Student: Which surface of the target does this nanobody cover?

Tutor: The target is a VapC family toxin from a Bacteroidota type II toxin-antitoxin system. The nanobody covers part of a helix, a strand near the C-terminus and neighbouring loops. All structures and outcomes here come from computation, not experiment.

Student: Here is the target: MNGIDLQAFCDTNIAIYLLSGDEHLAELLQGMDTKLSFITELELLSKPNITPGETVKTKAFINQCTVVDISPAIKKKVIEIRLKMKIKLPDAIIAASAITLGLPIITADKQFEKIPGLSAIIVNR

And the starting binder: EVQLVESGGGLVQTGDSLRLSCAASGSLRGLVAMAWFRQAPGKQRELVARVFNIGLTDYADFAKVRFTISRDTAKQTVYLQMSSLRPEDTAVYYCAVYLSRRTYWGQGTQVTVSS

This is the structural model for those sequences.
């Protein structure tokens, strides 16, 4: 039985930091149920010049997370967010997913603090 | 530089309550979370409770019902309210403060729960 059960999204950059072996970040997030958007999965696995070894490592990391796919509710929220503020589509998808599921996001990007309805845990890097 | 001072530990009886305090000196700029850990003799240090800068908390399973973590932001202080204490709660309790780049630890406060 796991006594620590907070669920949170990580944006793509946080996922990259964890993949790169950032021990401080890993310690901070210890015990969390980590959610990734499908868009983060795509960004990680379609990185330019990714090697076969990197692919294996990346897939192993993703398998430890829960990947959240697109849904009609998430699409509606993406549109809503992007009509109100200037934000890149992948970031809007991640934010919309977190909002729709009622979960916080862990990110180094302060733009997420400006998104209504989103709880952002900022980790300055 | 951040320094942490824990207080509130002591010897109590089964069923008693204690409130641990951890006061941080220095700047908490970049604060991500504050936490309580404990370490019993011969055991590994384990997380008890954690509160994030946005107010979200999580707890170890043994702590969910009996312990409450809270913060006084103005005093830069984190608390652990412990109730219904049991002998197995006997441990040194440590405060941890997570900033973006490093974690600071207190020296610990002993809690001993007698039968």
């Amino acid at each position: 039985m796991n006594g620590i059960d907070l669920q949170a999204f990580c944006d793509t950059n946080i996922a990259i930091y964890l993949l790169s072996g950032d021990e401080h970040l890993a310690e901070l997030l210890q015990g969390m149920d980590t959610k990734l958007s499908f868009i983060t999965e795509l960004e990680l696995l379609s990185k330019p010049n990714i090697t076969p070894g990197e692919t294996v490592k990346t897939k192993a990391f993703i398998n430890q997370c829960t990947v959240v796919d697109i849904s009609p509710a998430i699409k509606k929220k993406v549109i809503e967010i992007r009509l109100k503020m200037k934000i890149k589509l992948p970031d809007a998808i991640i934010a919309a997913s977190a909002i729709t599921l009622g979960l916080p996001i862990i990110t180094a990007d302060k733009q997420f603090e400006k998104i209504p309805g989103l709880s952002a845990i900022i980790v300055n890097r | 530089e951040v320094q942490l001072v824990e207080s509130g530990g002591g010897l109590v009886q089964t069923g008693d309550s204690l409130r641990l305090s951890c006061a941080a000196s220095g700047s908490l700029r970049g604060l991500v979370a504050m936490a309580w850990f404990r370490q019993a003799p011969g055991k590994q240090r384990e997380l008890v409770a954690r509160v994030f800068n946005i107010g979200l908390t999580d707890y170890a399973d043994f702590a969910k019902v009996r312990f409450t973590i809270s913060r006084d932001t103005a005093k830069q202080t984190v608390y652990l309210q412990m109730s219904s204490l049991r002998p197995e709660d006997t441990a040194v309790y440590y405060c941890a403060v997570y900033l973006s780049r490093r974690t600071y630890w207190g020296q610990g406060t002993q809690v001993t729960v007698s039968s």

Numbering runs sequentially along each chain, not by an antibody scheme. Each trial alters the parent sequence, the best binder so far. What do arginine 50 to leucine and phenylalanine 52 to tyrosine do to binding?

Tutor: They weaken predicted binding greatly. In the parent's CDR2, Arg50 hydrogen-bonds to the target backbone at Leu28 and Gln30, while Phe52 rests against the target's hydrophobic Leu6, Met32 and Ile121. Leucine cannot make those bonds, but the variant has no reliable placement, and either substitution could be responsible.

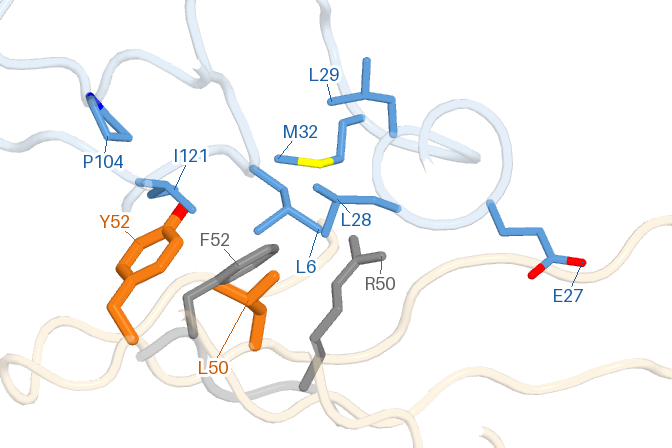
Arginine 50 to leucine and phenylalanine 52 to tyrosine (old side chains gray, new orange), with target Leu6, Leu28, Met32 and Ile121 (blue). Only one of the repeated predictions is pictured each time, with dashes for its possible hydrogen bonds; some don't hold up in repeat predictions, and the text doesn't count them.

Student: Does the variant with arginine 50 to tyrosine and threonine 103 to tyrosine hold on more tightly?

Tutor: Seemingly not; its modelled grip loosens sharply, leaving its position uncertain. The binder's Thr103 only grazes target His24 and Glu27, so losing Arg50's hydrogen bonds is the likelier cause.

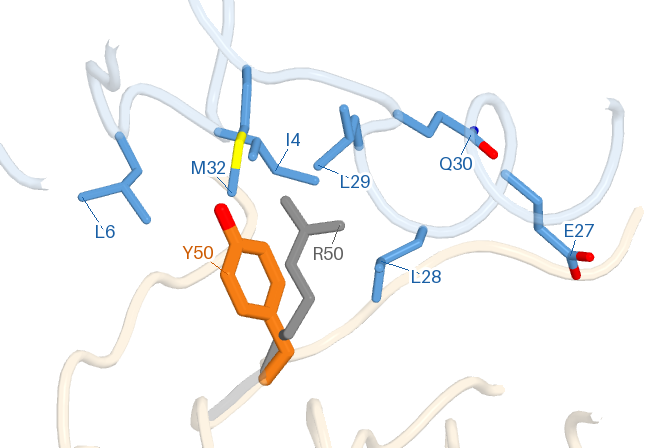
Arginine 50 to tyrosine, overlaid on the parent's pose, with target Leu28 and Gln30.

Student: Consider leucine 99 to glutamine with arginine 102 to tyrosine. Do they raise, lower or preserve binding?

Tutor: They lower predicted binding steeply. In the parent's CDR3, Leu99's backbone bonds to target His24, which Arg102 just brushes. Glutamine could keep a backbone bond, and no trustworthy arrangement emerges, so the contacts leave this unexplained.

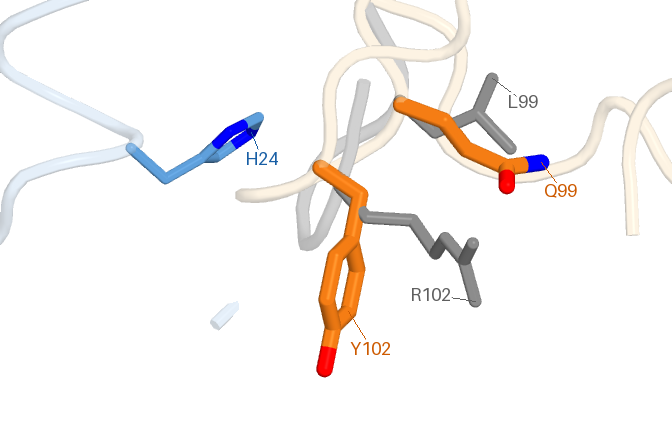
Leucine 99 to glutamine and arginine 102 to tyrosine, overlaid on the parent's pose, with target His24.

Student: Do valine 32 to leucine and asparagine 53 to glutamate compromise recognition?

Tutor: Yes, computed recognition is badly compromised. Val32 in CDR1 sits against target Leu28 and Val123, while Asn53 skims target Ile121. Extra bulk or a charge might suit this hydrophobic patch poorly, though there is no dependable structure to check.

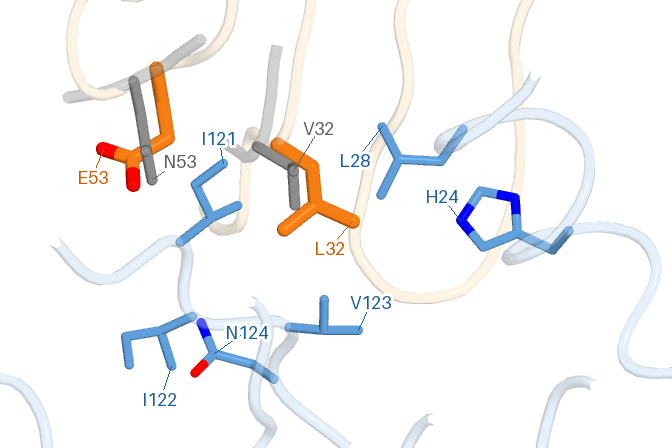
Valine 32 to leucine and asparagine 53 to glutamate, with target Leu28, Ile121 and Val123.

Student: Say what arginine 102 to lysine and threonine 103 to valine do to the interaction.

Tutor: Nothing notable; the modelled interaction holds. Before and after, both CDR3 positions lightly touch target His24, and 103 also Glu27, which may explain the tolerance. The starting binder remains the parent sequence.

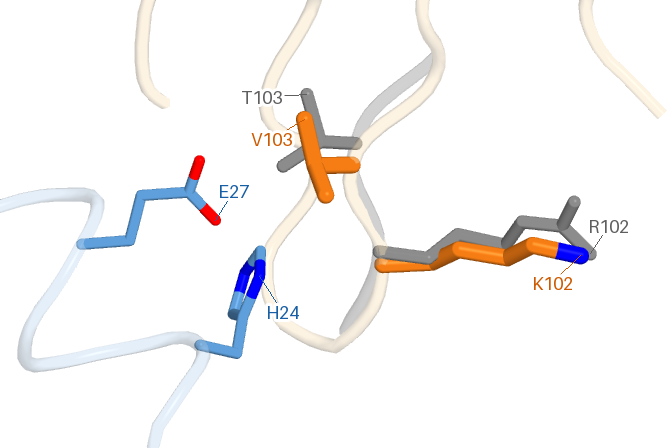
Arginine 102 to lysine and threonine 103 to valine, with target His24 and Glu27.

Student: Does tyrosine 98 to phenylalanine strengthen the binder's hold?

Tutor: Yes, it strengthens predicted binding and joins the parent sequence. Either ring at this CDR3 position lies against Glu27 and Leu28 of the target helix. The unchanged contacts offer no explanation; perhaps tyrosine's hydroxyl sheds water without gaining a partner.

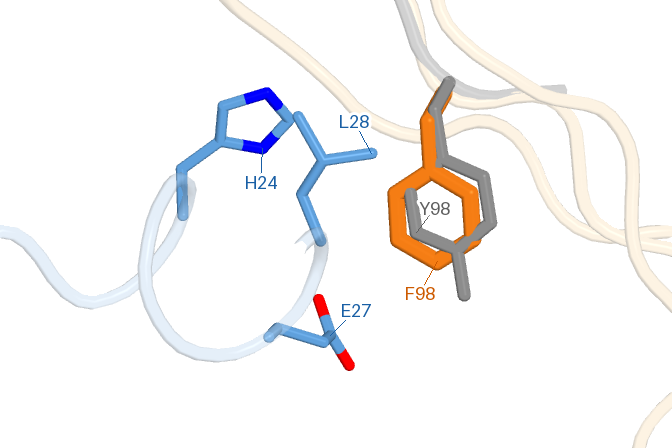
Tyrosine 98 to phenylalanine, with target Glu27 and Leu28.

Student: What does serine 100 to tyrosine do to binding?

Tutor: It weakens computed binding. Ser100 in CDR3 touches target Val123 and Asn124 and hydrogen-bonds to the latter's backbone. Tyrosine keeps the main-chain bond to target His24 and reaches Arg125, but loses the Asn124 bond, which apparently matters more than the added contact.

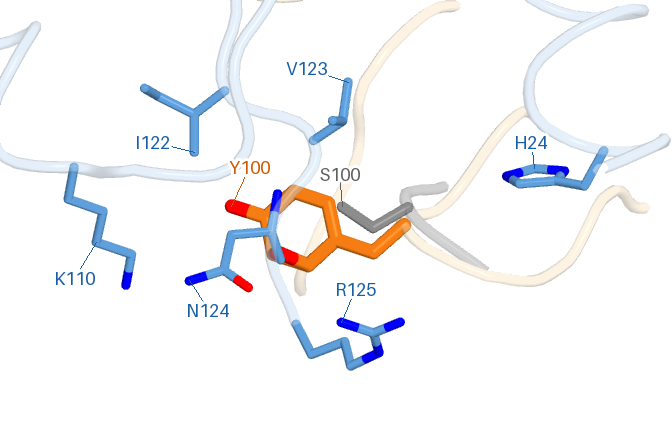
Serine 100 to tyrosine, with target His24, Val123, Asn124 and Arg125.

Student: With glycine 30 to histidine and arginine 50 to glutamine, does the binder hold on more tightly?

Tutor: Seemingly not; its expected grip is far looser, with no settled placement. Gly30 in CDR1 hardly meets target Asn124. Glutamine may be too short to replace Arg50's bonds, although histidine could also disturb CDR1.

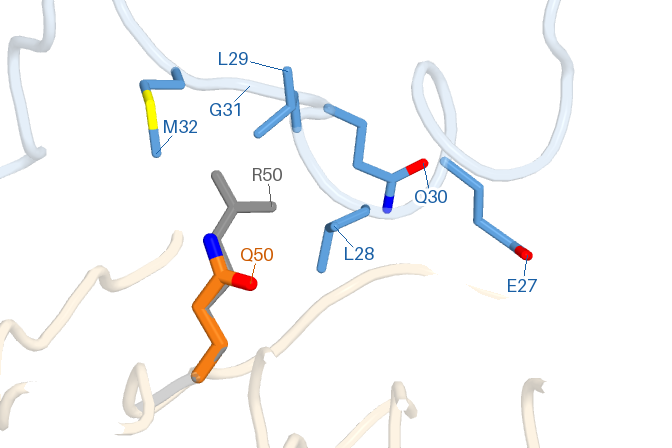
Arginine 50 to glutamine, overlaid on the parent's pose, with target Leu28 and Gln30.

Student: Consider alanine 33 to leucine with threonine 57 to lysine. Is binding raised, lowered or preserved?

Tutor: Raised, in the prediction, and both are carried forward. Ala33 in CDR1 scarcely reaches target Leu28, whereas leucine nestles against it. Position 57 makes no lasting contact either way, and binder Ile54 loses target Ala120. Better hydrophobic filling is plausible, but neither substitution is tested alone.

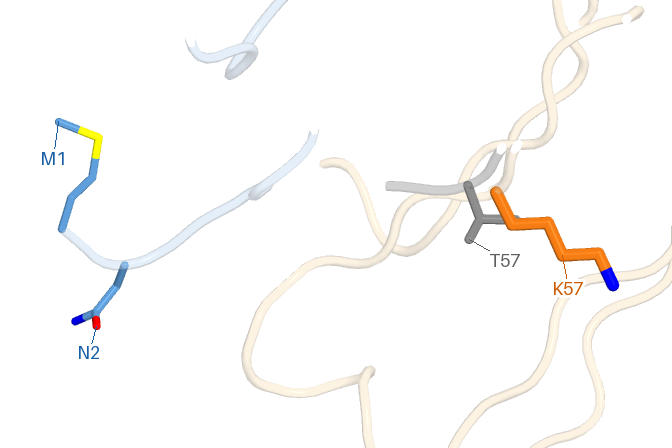
Threonine 57 to lysine, with target Met1 and Asn2.

Student: Does valine 32 to threonine compromise recognition?

Tutor: Yes, predicted recognition suffers severely. Threonine keeps target Leu28 but loses Val123, and binder Arg102 loses a backbone bond it now makes to target His24. Valine and threonine are similarly shaped, suggesting that this spot disfavors a hydroxyl.

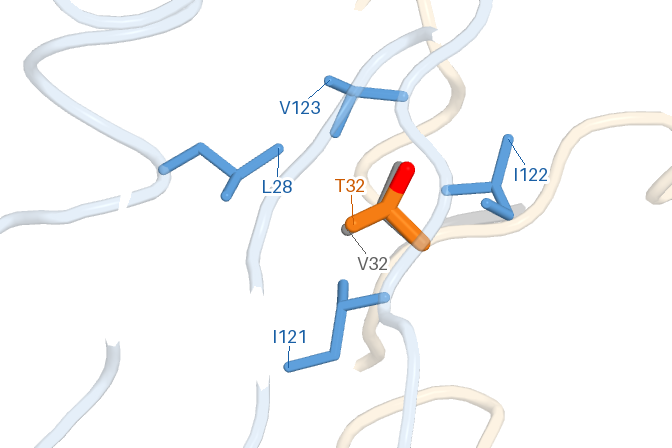
Valine 32 to threonine, with target Leu28 and Val123.

Student: Say what leucine 56 to arginine does to the interaction.

Tutor: It loosens the modelled interaction greatly. Leu56 in CDR2 lies against target Leu6 and Pro104, which arginine merely grazes. A long, charged side chain probably fits that nonpolar surface poorly.

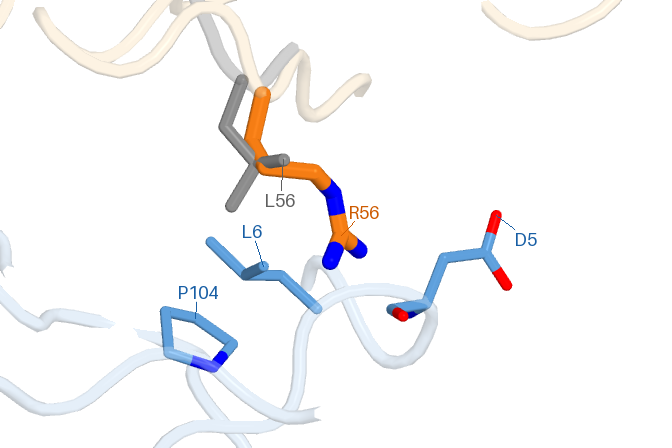
Leucine 56 to arginine, with target Leu6 and Pro104.

Student: Do phenylalanine 52 to tyrosine and aspartate 58 to glutamate strengthen the hold?

Tutor: No, predicted binding gets much weaker, and the variant cannot be placed reliably. Asp58 in CDR2 fits against target Ile4 and Leu6, where glutamate might be too long. Tyrosine again brings a hydroxyl to Phe52's hydrophobic site, but neither trial isolates that effect.

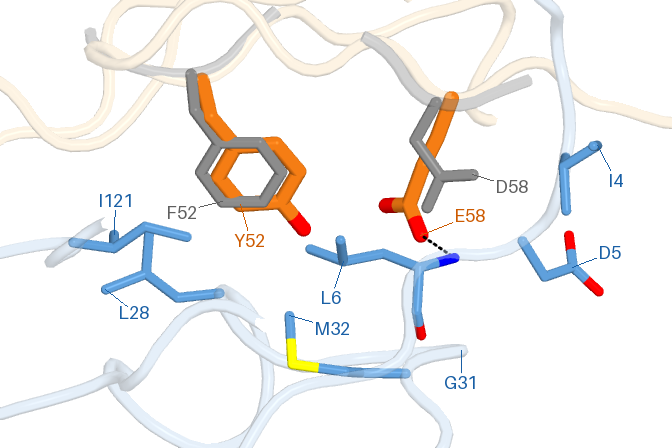
Phenylalanine 52 to tyrosine and aspartate 58 to glutamate, with target Ile4, Leu6, Met32 and Ile121.

Student: What do arginine 50 to proline and serine 100 to valine do to binding?

Tutor: They weaken computed binding drastically, leaving no credible arrangement. Both remove side chains that bond to the target backbone, and proline may also distort the binder.

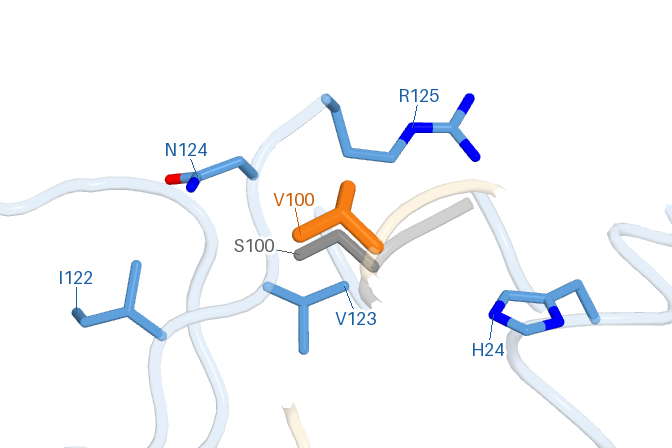
Serine 100 to valine, overlaid on the parent's pose, with target Val123 and Asn124.

Student: Does the variant with leucine 33 to valine and threonine 103 to leucine hold on more tightly?

Tutor: Seemingly not; its predicted grip loosens greatly. Val33 still meets target Leu28. Thr103 now hydrogen-bonds to target His24; leucine bonds through its backbone instead and leans on Glu27. Binder Phe98 shifts from target Glu27 to His24, Leu25 and Val123, while binder Leu99 and Ser100 lose their His24 bonds. CDR3 appears to rearrange, through either substitution or both.

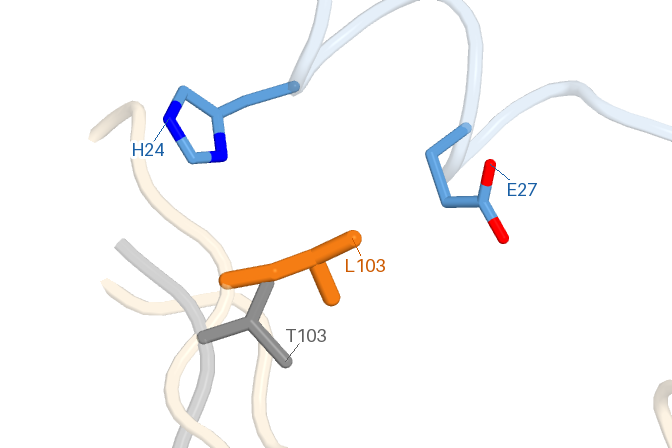
Threonine 103 to leucine, with target His24 and Glu27.

Student: Consider leucine 56 to isoleucine with arginine 101 to glutamate. Do they raise, lower or preserve binding?

Tutor: They raise predicted binding, and both enter the parent sequence. Isoleucine retains target Leu6 and Pro104, and binder Asp58 gains a bond to Leu6's backbone. In CDR3, Glu101 gives up arginine's bond to the backbone of target Arg125 and only skims His24. The credit cannot be divided between them.

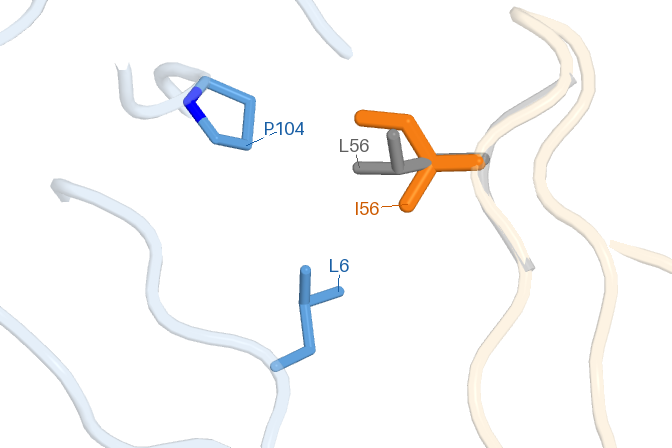
Leucine 56 to isoleucine, with target Leu6 and Pro104.

Student: Does isoleucine 56 to threonine compromise recognition?

Tutor: Yes, modelled recognition is compromised. Threonine keeps target Leu6 but loses Pro104; binder Asp58 loses its new bond, and binder Asp61 its contact with target Gly3. Together with the arginine result, this suggests position 56 needs a sizeable hydrophobic side chain.

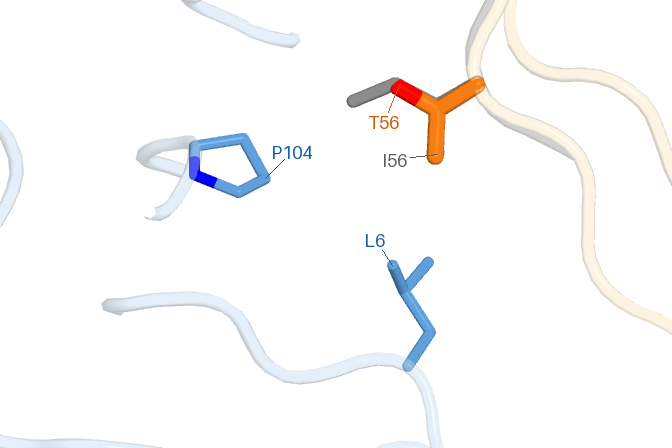
Isoleucine 56 to threonine, with target Leu6 and Pro104.

Student: Which design is best overall?

Tutor: The one carrying Leu33, Ile56, Lys57, Phe98 and Glu101. It has a confidently modelled interface and is predicted to bind far better than the start.

Its sequence is: EVQLVESGGGLVQTGDSLRLSCAASGSLRGLVLMAWFRQAPGKQRELVARVFNIGIKDYADFAKVRFTISRDTAKQTVYLQMSSLRPEDTAVYYCAVFLSERTYWGQGTQVTVSS

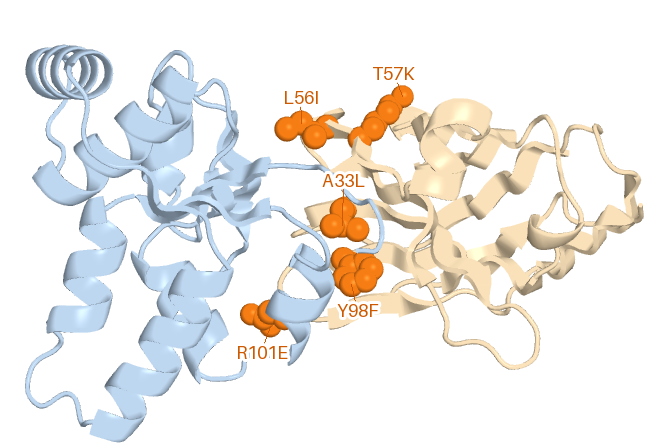
The final complex, with the target pale blue, the binder pale orange and side chains that differ from the start as orange spheres.

Student: What does this target want from a binder?

Tutor: The predictions favor nonpolar side chains over its hydrophobic surface: binder Val32, Leu33 and Phe98 around target Leu28, binder Phe52 and Ile54 against target Ile121, and binder Ile56 on target Leu6 and Pro104. They also favor hydrogen bonds to the target backbone from Arg50, Asp58 and a small Ser100, with CDR3's backbone held against target His24.

They disfavor polar residues at binder positions 32 and 56, and tyrosine at 98 or 100. Replacing Arg50 or adding a hydroxyl to Phe52 also looks best avoided, though that evidence comes only from paired substitutions.